# Fitting an Antibody to a DCC Family Oxidoreductase

An exposed strand flanked by charged loops poses a chemical problem: a binder must replace the water around polar groups with suitable partners while finding nonpolar surface to bury. Such a site on a Mammaliicoccus thiol-disulfide oxidoreductase of the DCC family was the target of an antibody Fv. All structures and changes in binding were computed, not measured.

Target: MKNKLILYDGDCIICNRFIDFVIKNDKRNDYYIIDNSKETISFLHKYNIEVKDVDSIIVIDDNRVLYYSDAVIEIVCDVKYKKFIYFKHVPIFLRNFLYKLFAKNRKKFQRNECALPSKEKLNKILSVKKDSDKLDKILS

Starting Fv: VH: QVQLVQSGAEVKKPGSSVKVSCKASGYITKNLPFSWVRQAPGQGLEWIGGISASRDTTNYNAKFQGRVTITVDKSTTTAYMELSSLRSEDTAVYFCARDVLIGNATYMSVWGQGTTVTVSS VL: DIQMTQSPSSLSASVGDRVTITCKASQSINDNLAWYQQKPGKAPKFLIYAANSLKSGVPDRFSGSGSGTDFTLTISSLQPEDFATYFCQQAYSLPLTFGQGTKLEIK

Here is the predicted structure of the unmutated complex.
């Protein structure tokens, strides 16, 4: 089993519908989610993992870092729809443009209401301060 | 931090083989991704190939296909590159490097000190 | 294979100068380009990835730009430790290929 990290650049990871989709469909428990903070970036530098300072969902898979539509395709293919891989045939500039349009609009809607997190959601959302040992296990 | 330490210099005859080692230490990710790059005297850099041990994948530059074998020993976190049927033009400094993938793009983030291989009769 | 062509092949400059090195790919590589610095007898040092992203710890006098086929490395105010050979590397497809290098010398 291979554990991957989702770095999410949003005000509230708990209130995010895409994160809910991932957690609900990740039956193999391949994914953990963490904020895209300076603390997280600094922790990743320990492993010599470089993360661009961009407004993007990011997937960290050991030594592999995915941004924008590449990150979304990886996640959706891993947890639900393997046929989503065919979106890689779309030129990257176009699908990343579409990603950025979605991200702009999704941030507006995803900030509205925040239900109490489920136990499953709390177990998959990590922070450097509370979960440094678990993060070390995921990366090493 | 991650450090890569390579085996020492070698002098080889044409037609023989050389095996260079590269030991990684520090905060090492579990895939153990390595590339090998060489640099002939006064020349540029040439990618030989790479490996990801956990994905059991190896890729070689077609120039070296059939003569090169890249392996990793996970228990010692050591990569190896073996080049056979050596020629004088294989005289170079051989570097190992730790790969990082950004998207599908491969970059070499940390490099070993290099191993000089001299092929002469 | 994707060929990477750097220019100039060598360059003389003084401390404090602004320096620009170019790298051209034989086909579009999007932003999949790295820059490395190499001093004599040493391994290359990773500077820039994804055309314009600085590796952590690299001084901000270094910057990268470009996409597609044309890329530049700029050093805004040259320091004594910056005299070295610089290589670009395409990361778009295998085999990975490097430019021939640009030697930056003290004037």
């Amino acid at each position: 089993m291979k554990n991957k990290l989702i770095l999410y650049d949003g005000d509230c990871i708990i209130c995010n519908r895409f994160i809910d989709f991932v957690i609900k469909n990740d039956k193999r428990n391949d994914y953990y989610i963490i904020d895209n903070s300076k603390e997280t970036i600094s922790f990743l530098h320990k492993y010599n993992i470089e993360v661009k300072d961009v407004d993007s969902i990011i997937v960290i898979d050991d030594n592999r870092v995915l941004y924008y539509s590449d990150a979304v395709i990886e996640i959706v293919c891993d947890v639900k729809y393997k046929k989503f891989i065919y979106f890689k045939h779309v030129p990257i500039f176009l699908r990343n443009f579409l990603y950025k349009l979605f991200a702009k609009n999704r941030k507006k809607f995803q900030r509205n209401e925040c239900a109490l997190p489920s136990k499953e959601k709390l177990n998959k959302i990590l922070s450097v301060k509370k979960d440094s040992d678990k993060l070390d296990k995921i990366l090493s | 931090q991650v450090q890569l330490v390579q085996s020492g210099a070698e002098v080889k005859k044409p037609g023989s083989s050389v095996k260079v080692s590269c030991k990684a230490s520090g905060y090492i990710t579990k895939n153990l991704p390595f590339s090998w790059v060489r640099q002939a005297p006064g020349q540029g850099l040439e990618w030989i190939g790479g490996i990801s041990a956990s994905r059991d994948t190896t890729n070689y530059n077609a120039k070296f296909q059939g003569r090169v074998t890249i392996t990793v020993d996970k228990s010692t976190t050591t990569a190896y590159m073996e080049l056979s049927s050596l020629r004088s033009e294989d005289t170079a400094v051989y570097f190992c490097a730790r790969d990082v993938l950004i998207g599908n793009a491969t970059y070499m983030s940390v490099w070993g000190q290099g191993t000089t291989v001299t092929v002469s009769s | 294979d994707i060929q990477m062509t750097q220019s100039p092949s060598s360059l003389s400059a003084s401390v404090g100068d602004r320096v620009t090195i170019t790298c051209k790919a034989s086909q579009s590589i999007n932003d999949n380009l790295a820059w490395y610095q190499q001093k004599p007898g040493k391994a290359p040092k990773f500077l820039i990835y994804a055309a314009n992203s600085l590796k952590s710890g690299v001084p901000d006098r270094f910057s990268g730009s470009g996409s597609g086929t044309d890329f530049t490395l700029t050093i805004s105010s040259l320091q004594p430790e910056d005299f070295a050979t610089y290589f670009c590397q395409q990361a778009y497809s295998l085999p990975l290929t490097f430019g021939q290098g640009t030697k930056l010398e003290i004037k």

Numbering is sequential along each chain. Every variant was made from the current lead, initially the starting Fv.

## The target strand and its surroundings

Heavy G103I replaced a CDR-H3 glycine whose backbone hydrogen-bonded to that of target Val65. The variant was predicted to bind far more loosely than the current lead. It could not be placed reliably, perhaps because a branched side chain disrupted the close backbone pairing.

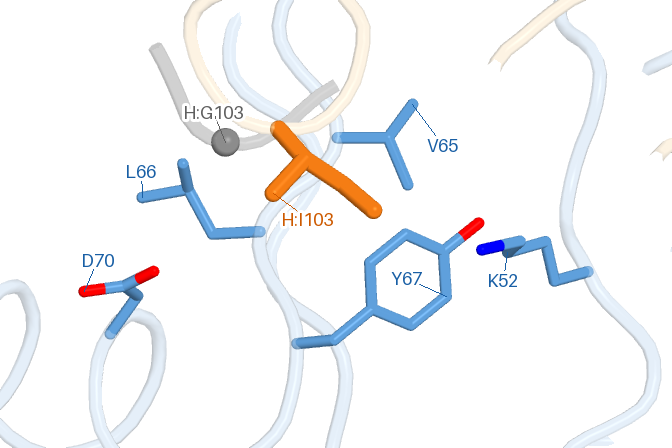
Heavy G103I near target Val65 and Tyr67, with the old side chain gray, the new one orange and target residues blue. In every panel, a dashed line is a polar contact in that particular model; some don't hold up in repeat predictions, and the text doesn't count them.

Heavy D99N came with light D31Y and L54Y. The backbone of heavy Asp99 had bonded to target Asn63, while light Asp31 and Leu54 grazed target Lys52 and Glu50, respectively. These mutations gave a much weaker predicted binder. No dependable complex emerged, and no single mutation could be blamed.

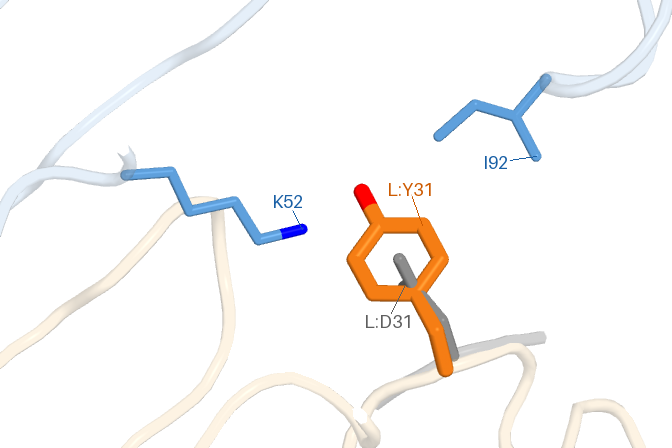
Light D31Y with target Lys52 and Ile92.

Heavy N104I changed a CDR-H3 residue that only brushed target Lys88. Computed binding fell. Isoleucine found no lasting contact, so it may simply have left nonpolar surface in water.

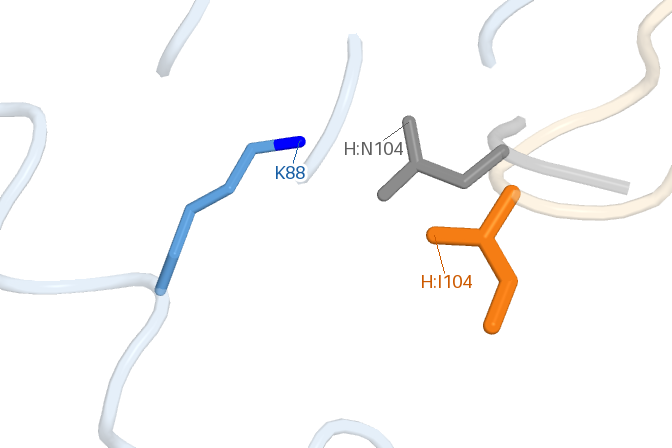
Heavy N104I with target Lys88.

Heavy R55Y removed a CDR-H2 positive charge lying near another, target Arg64. The variant was modelled to bind far more loosely. Its placement was uncertain, and the contacts did not explain why removing an apparent repulsion cost so much.

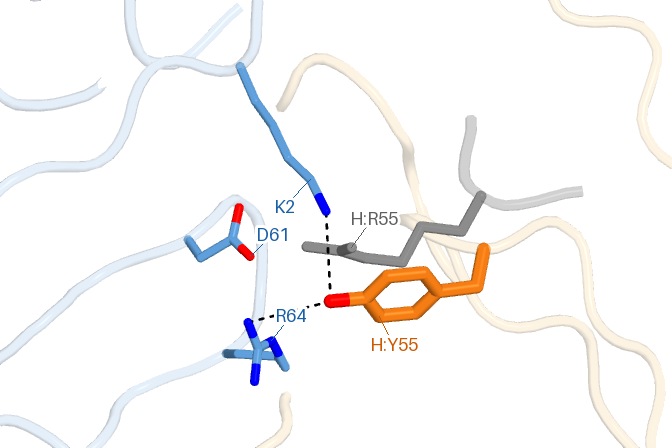
Heavy R55Y with target Lys2, Asp61 and Arg64.

## The target loops at Glu50 and Asp62

Heavy V100Y was combined with light A50D and S53V. Heavy Val100 had skimmed target Asn63; in CDR-L2, light Ala50 just reached target Lys52, and light Ser53 rested against it. The result was a stronger predicted binder, which became the current lead. Heavy Tyr100 lay against target Glu50 and Val65 and hydrogen-bonded to the Glu50 backbone. Light Asp50 formed a salt bridge with target Lys52, which light Val53 also contacted. Both burial and charge pairing plausibly helped, although their shares were not separated.

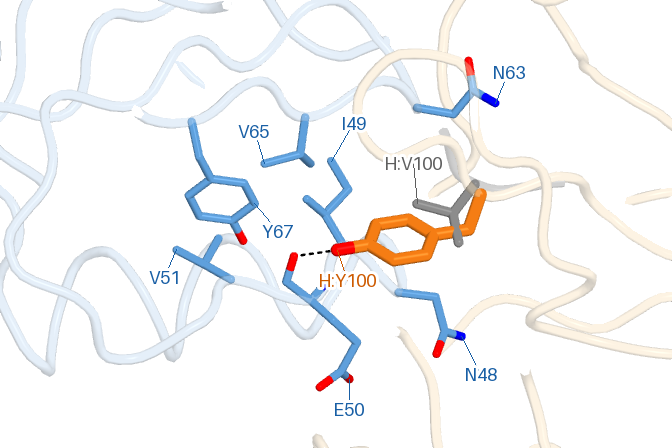
Heavy V100Y with target Glu50, Asn63 and Val65.

Heavy P33A and S52N accompanied light N30Y. Of the original residues, only heavy Pro33 steadily touched the target, at Asn63. Predicted binding dropped sharply against the current lead. Heavy Ala33 scarcely reached that asparagine, and the other new residues made no stable contact. Losing proline's packing or its restraint on CDR-H1 may have contributed.

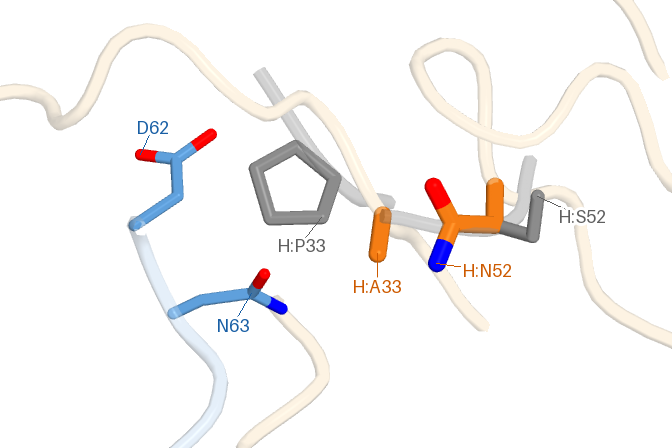
Heavy P33A and S52N with target Asp62 and Asn63.

Light V53L lengthened a side chain resting on target Lys52. The variant was expected to bind more loosely. Leucine kept that contact, but the lysine now lay against light Asp50 and lost its packing with light Tyr49. The extra bulk seemingly disturbed how neighboring residues held it.

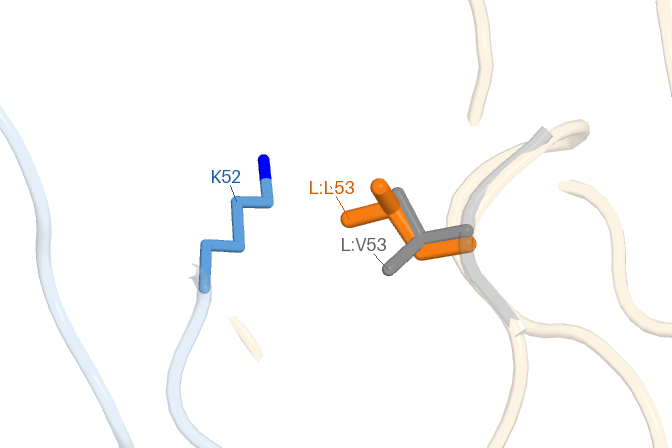
Light V53L with target Lys52.

Heavy R98F, Y100K and L101Q altered CDR-H3. Arginine had lightly touched target Tyr47, Asn48 and Asn63, and tyrosine had covered target Glu50 and Val65. Leucine had leaned on target Arg64 while pairing its backbone with target Asn63 and Val65. The Fv emerged as a far weaker predicted binder. It had no reliable placement, possibly in part because polar side chains had replaced nonpolar surface beside the strand.

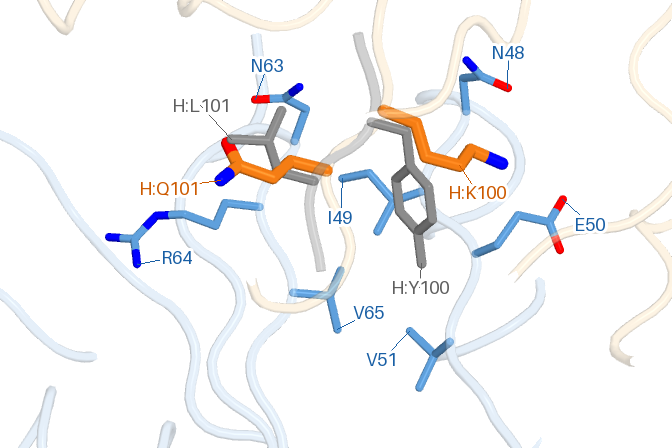
Heavy Y100K and L101Q with target Glu50, Arg64 and Val65.

## The CDR-H1 and CDR-H3 surfaces

Heavy N31H replaced an asparagine that sat against target Asp62 and bonded to it through the backbone. Computed binding fell steeply. Yet histidine retained both interactions and added a side-chain hydrogen bond to the same aspartate, so the contacts did not account for the loss.

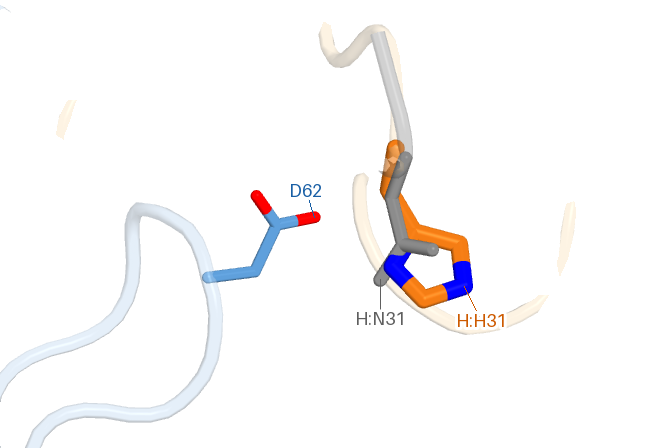
Heavy N31H with target Asp62.

Heavy I28T, D99L and Y100A were introduced together. Isoleucine had grazed target Tyr47, Leu139 and Ser140, the aspartate backbone had bonded to target Asn63, and tyrosine had engaged target Glu50 and Val65. The variant was predicted to hold the target far more loosely. No trustworthy complex resulted; removal of the aromatic ring was one plausible contributor.

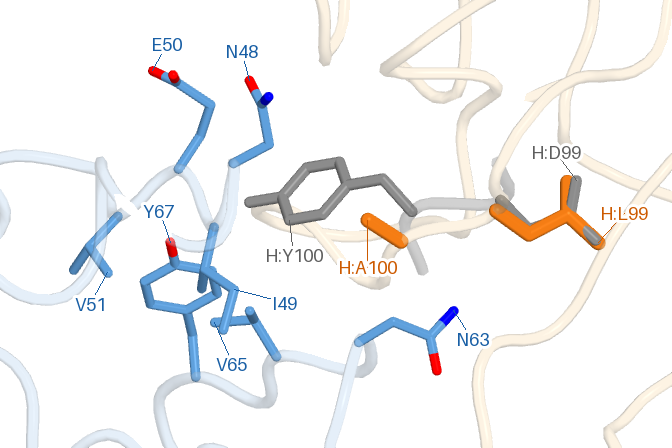
Heavy Y100A and D99L, overlaid on the earlier design's pose, with target Glu50, Asn63 and Val65.

Heavy P33A, Y100V and I102T changed the proline beside target Asn63, the tyrosine over target Glu50 and Val65, and the isoleucine against target Tyr67. They yielded a weaker modelled binder. Alanine lost steady contact, valine met target Asn48 and Glu50 without packing against Val65, and threonine bonded to the target Glu50 backbone. Heavy Thr29 and Lys30 lost their bonds to target Asp62, although heavy Asn31 gained one to its backbone. The new polar contacts apparently did not repay the losses.

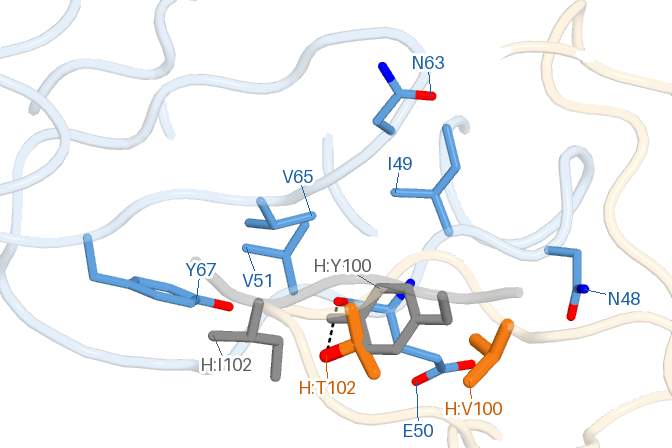
Heavy Y100V and I102T with target Glu50, Val65 and Tyr67.

Heavy Y27P and N31G were joined by light Y49A. Heavy Tyr27 had lain against target Lys46 and Tyr47, heavy Asn31 against target Asp62, and light Tyr49 against target Glu50 and Lys52. Predicted binding declined greatly. The Fv could not be positioned with confidence, perhaps because it had shed packing surface at several separate patches.

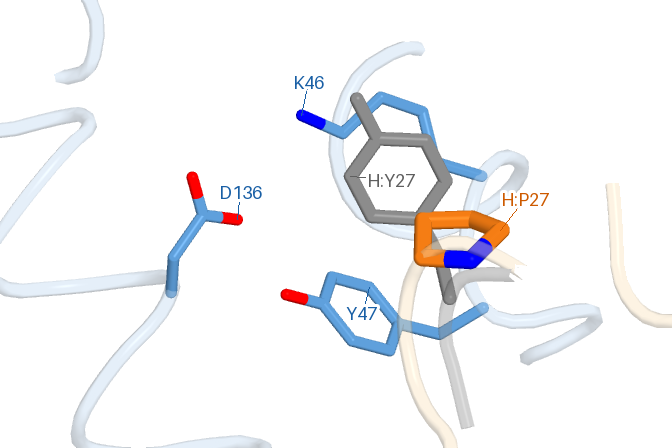
Heavy Y27P, overlaid on the earlier design's pose, with target Lys46, Tyr47 and Asp136.

Heavy Y100F removed the hydroxyl that bonded to the target Glu50 backbone from the ring contacting target Glu50 and Val65. The variant was predicted to bind far more tightly and became the current lead. Phenylalanine preserved the ring contacts, and the heavy Val2 backbone gained a bond to target Asn48. Burying a hydroxyl means stripping away its water, and here that cost may have exceeded the value of its hydrogen bond.

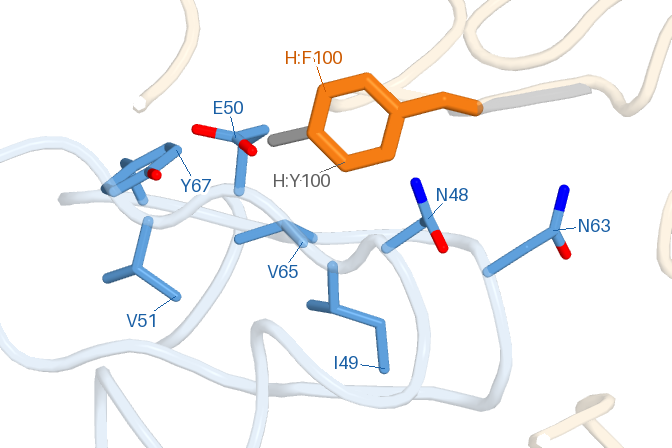
Heavy Y100F with target Asn48, Glu50 and Val65.

Heavy Y27W and N31K were paired with light Y49K. The heavy-chain residues had contacted target Lys46, Tyr47 and Asp62, and the light-chain tyrosine target Glu50 and Lys52. The combination made a much weaker predicted binder than the current lead. With no credible placement, the cause remained unclear, but putting lysines near acidic residues evidently did not ensure a gain.

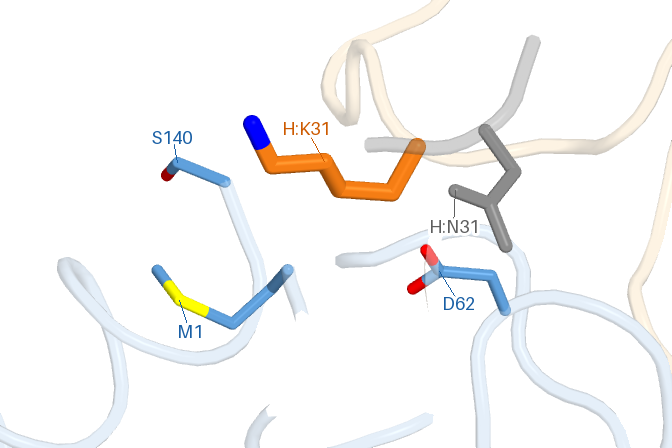
Heavy N31K with target Met1, Asp62 and Ser140.

Heavy Y27F, P33L and D99N replaced the tyrosine against target Lys46 and Tyr47, along with the proline and aspartate contacting target Asn63. Computed binding went down. Heavy Phe27 kept the ring contacts and heavy Asn99 the backbone bond, but heavy Leu33 only brushed target Asn63, and heavy Arg98 lost its bond to the target Tyr47 backbone. A change in loop shape could have been responsible.

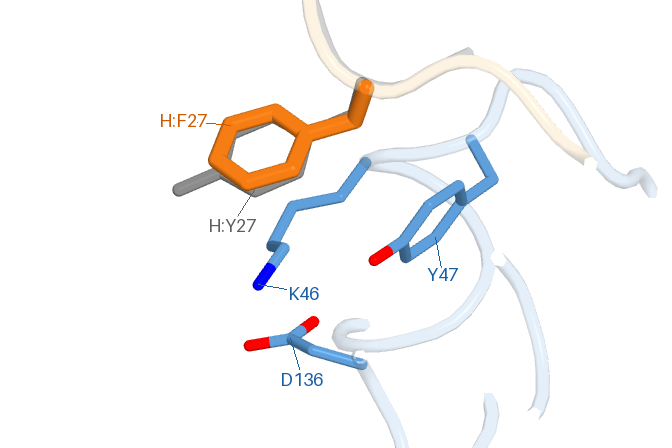
Heavy Y27F with target Lys46, Tyr47 and Asp136.

## The whole interface

The best design carried heavy V100F, reached by way of tyrosine, with light A50D and S53V. It was predicted to bind far more tightly than the starting Fv, through a confidently modelled interface.

Final Fv: VH: QVQLVQSGAEVKKPGSSVKVSCKASGYITKNLPFSWVRQAPGQGLEWIGGISASRDTTNYNAKFQGRVTITVDKSTTTAYMELSSLRSEDTAVYFCARDFLIGNATYMSVWGQGTTVTVSS VL: DIQMTQSPSSLSASVGDRVTITCKASQSINDNLAWYQQKPGKAPKFLIYDANVLKSGVPDRFSGSGSGTDFTLTISSLQPEDFATYFCQQAYSLPLTFGQGTKLEIK

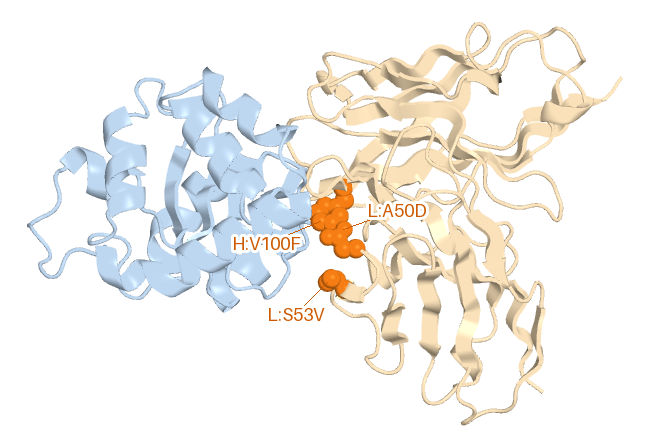
The final complex, with the target pale blue, the binder pale orange and side chains differing from the start as orange spheres.

The predictions favored a CDR-H3 whose backbone paired with target Asn63 and Val65, with glycine at heavy 103 and a nonpolar aromatic ring at heavy 100. Around target Lys52, they favored a combination of light Tyr49, an acidic residue at light 50 and valine rather than leucine at light 53. Beside target Asp62, heavy Asn31 was best retained. The case for keeping heavy Tyr27, Pro33 and Asp99, like that for light Tyr49 and Asp50, rested on combined mutations.

The predictions disfavored isoleucine at heavy 103 or 104, tyrosine at heavy 55 and histidine at heavy 31. They also cautioned against adding hydrogen bonds for their own sake: at both heavy 31 and heavy 100, the preferred side chain was the one that fitted against the target without the extra bond.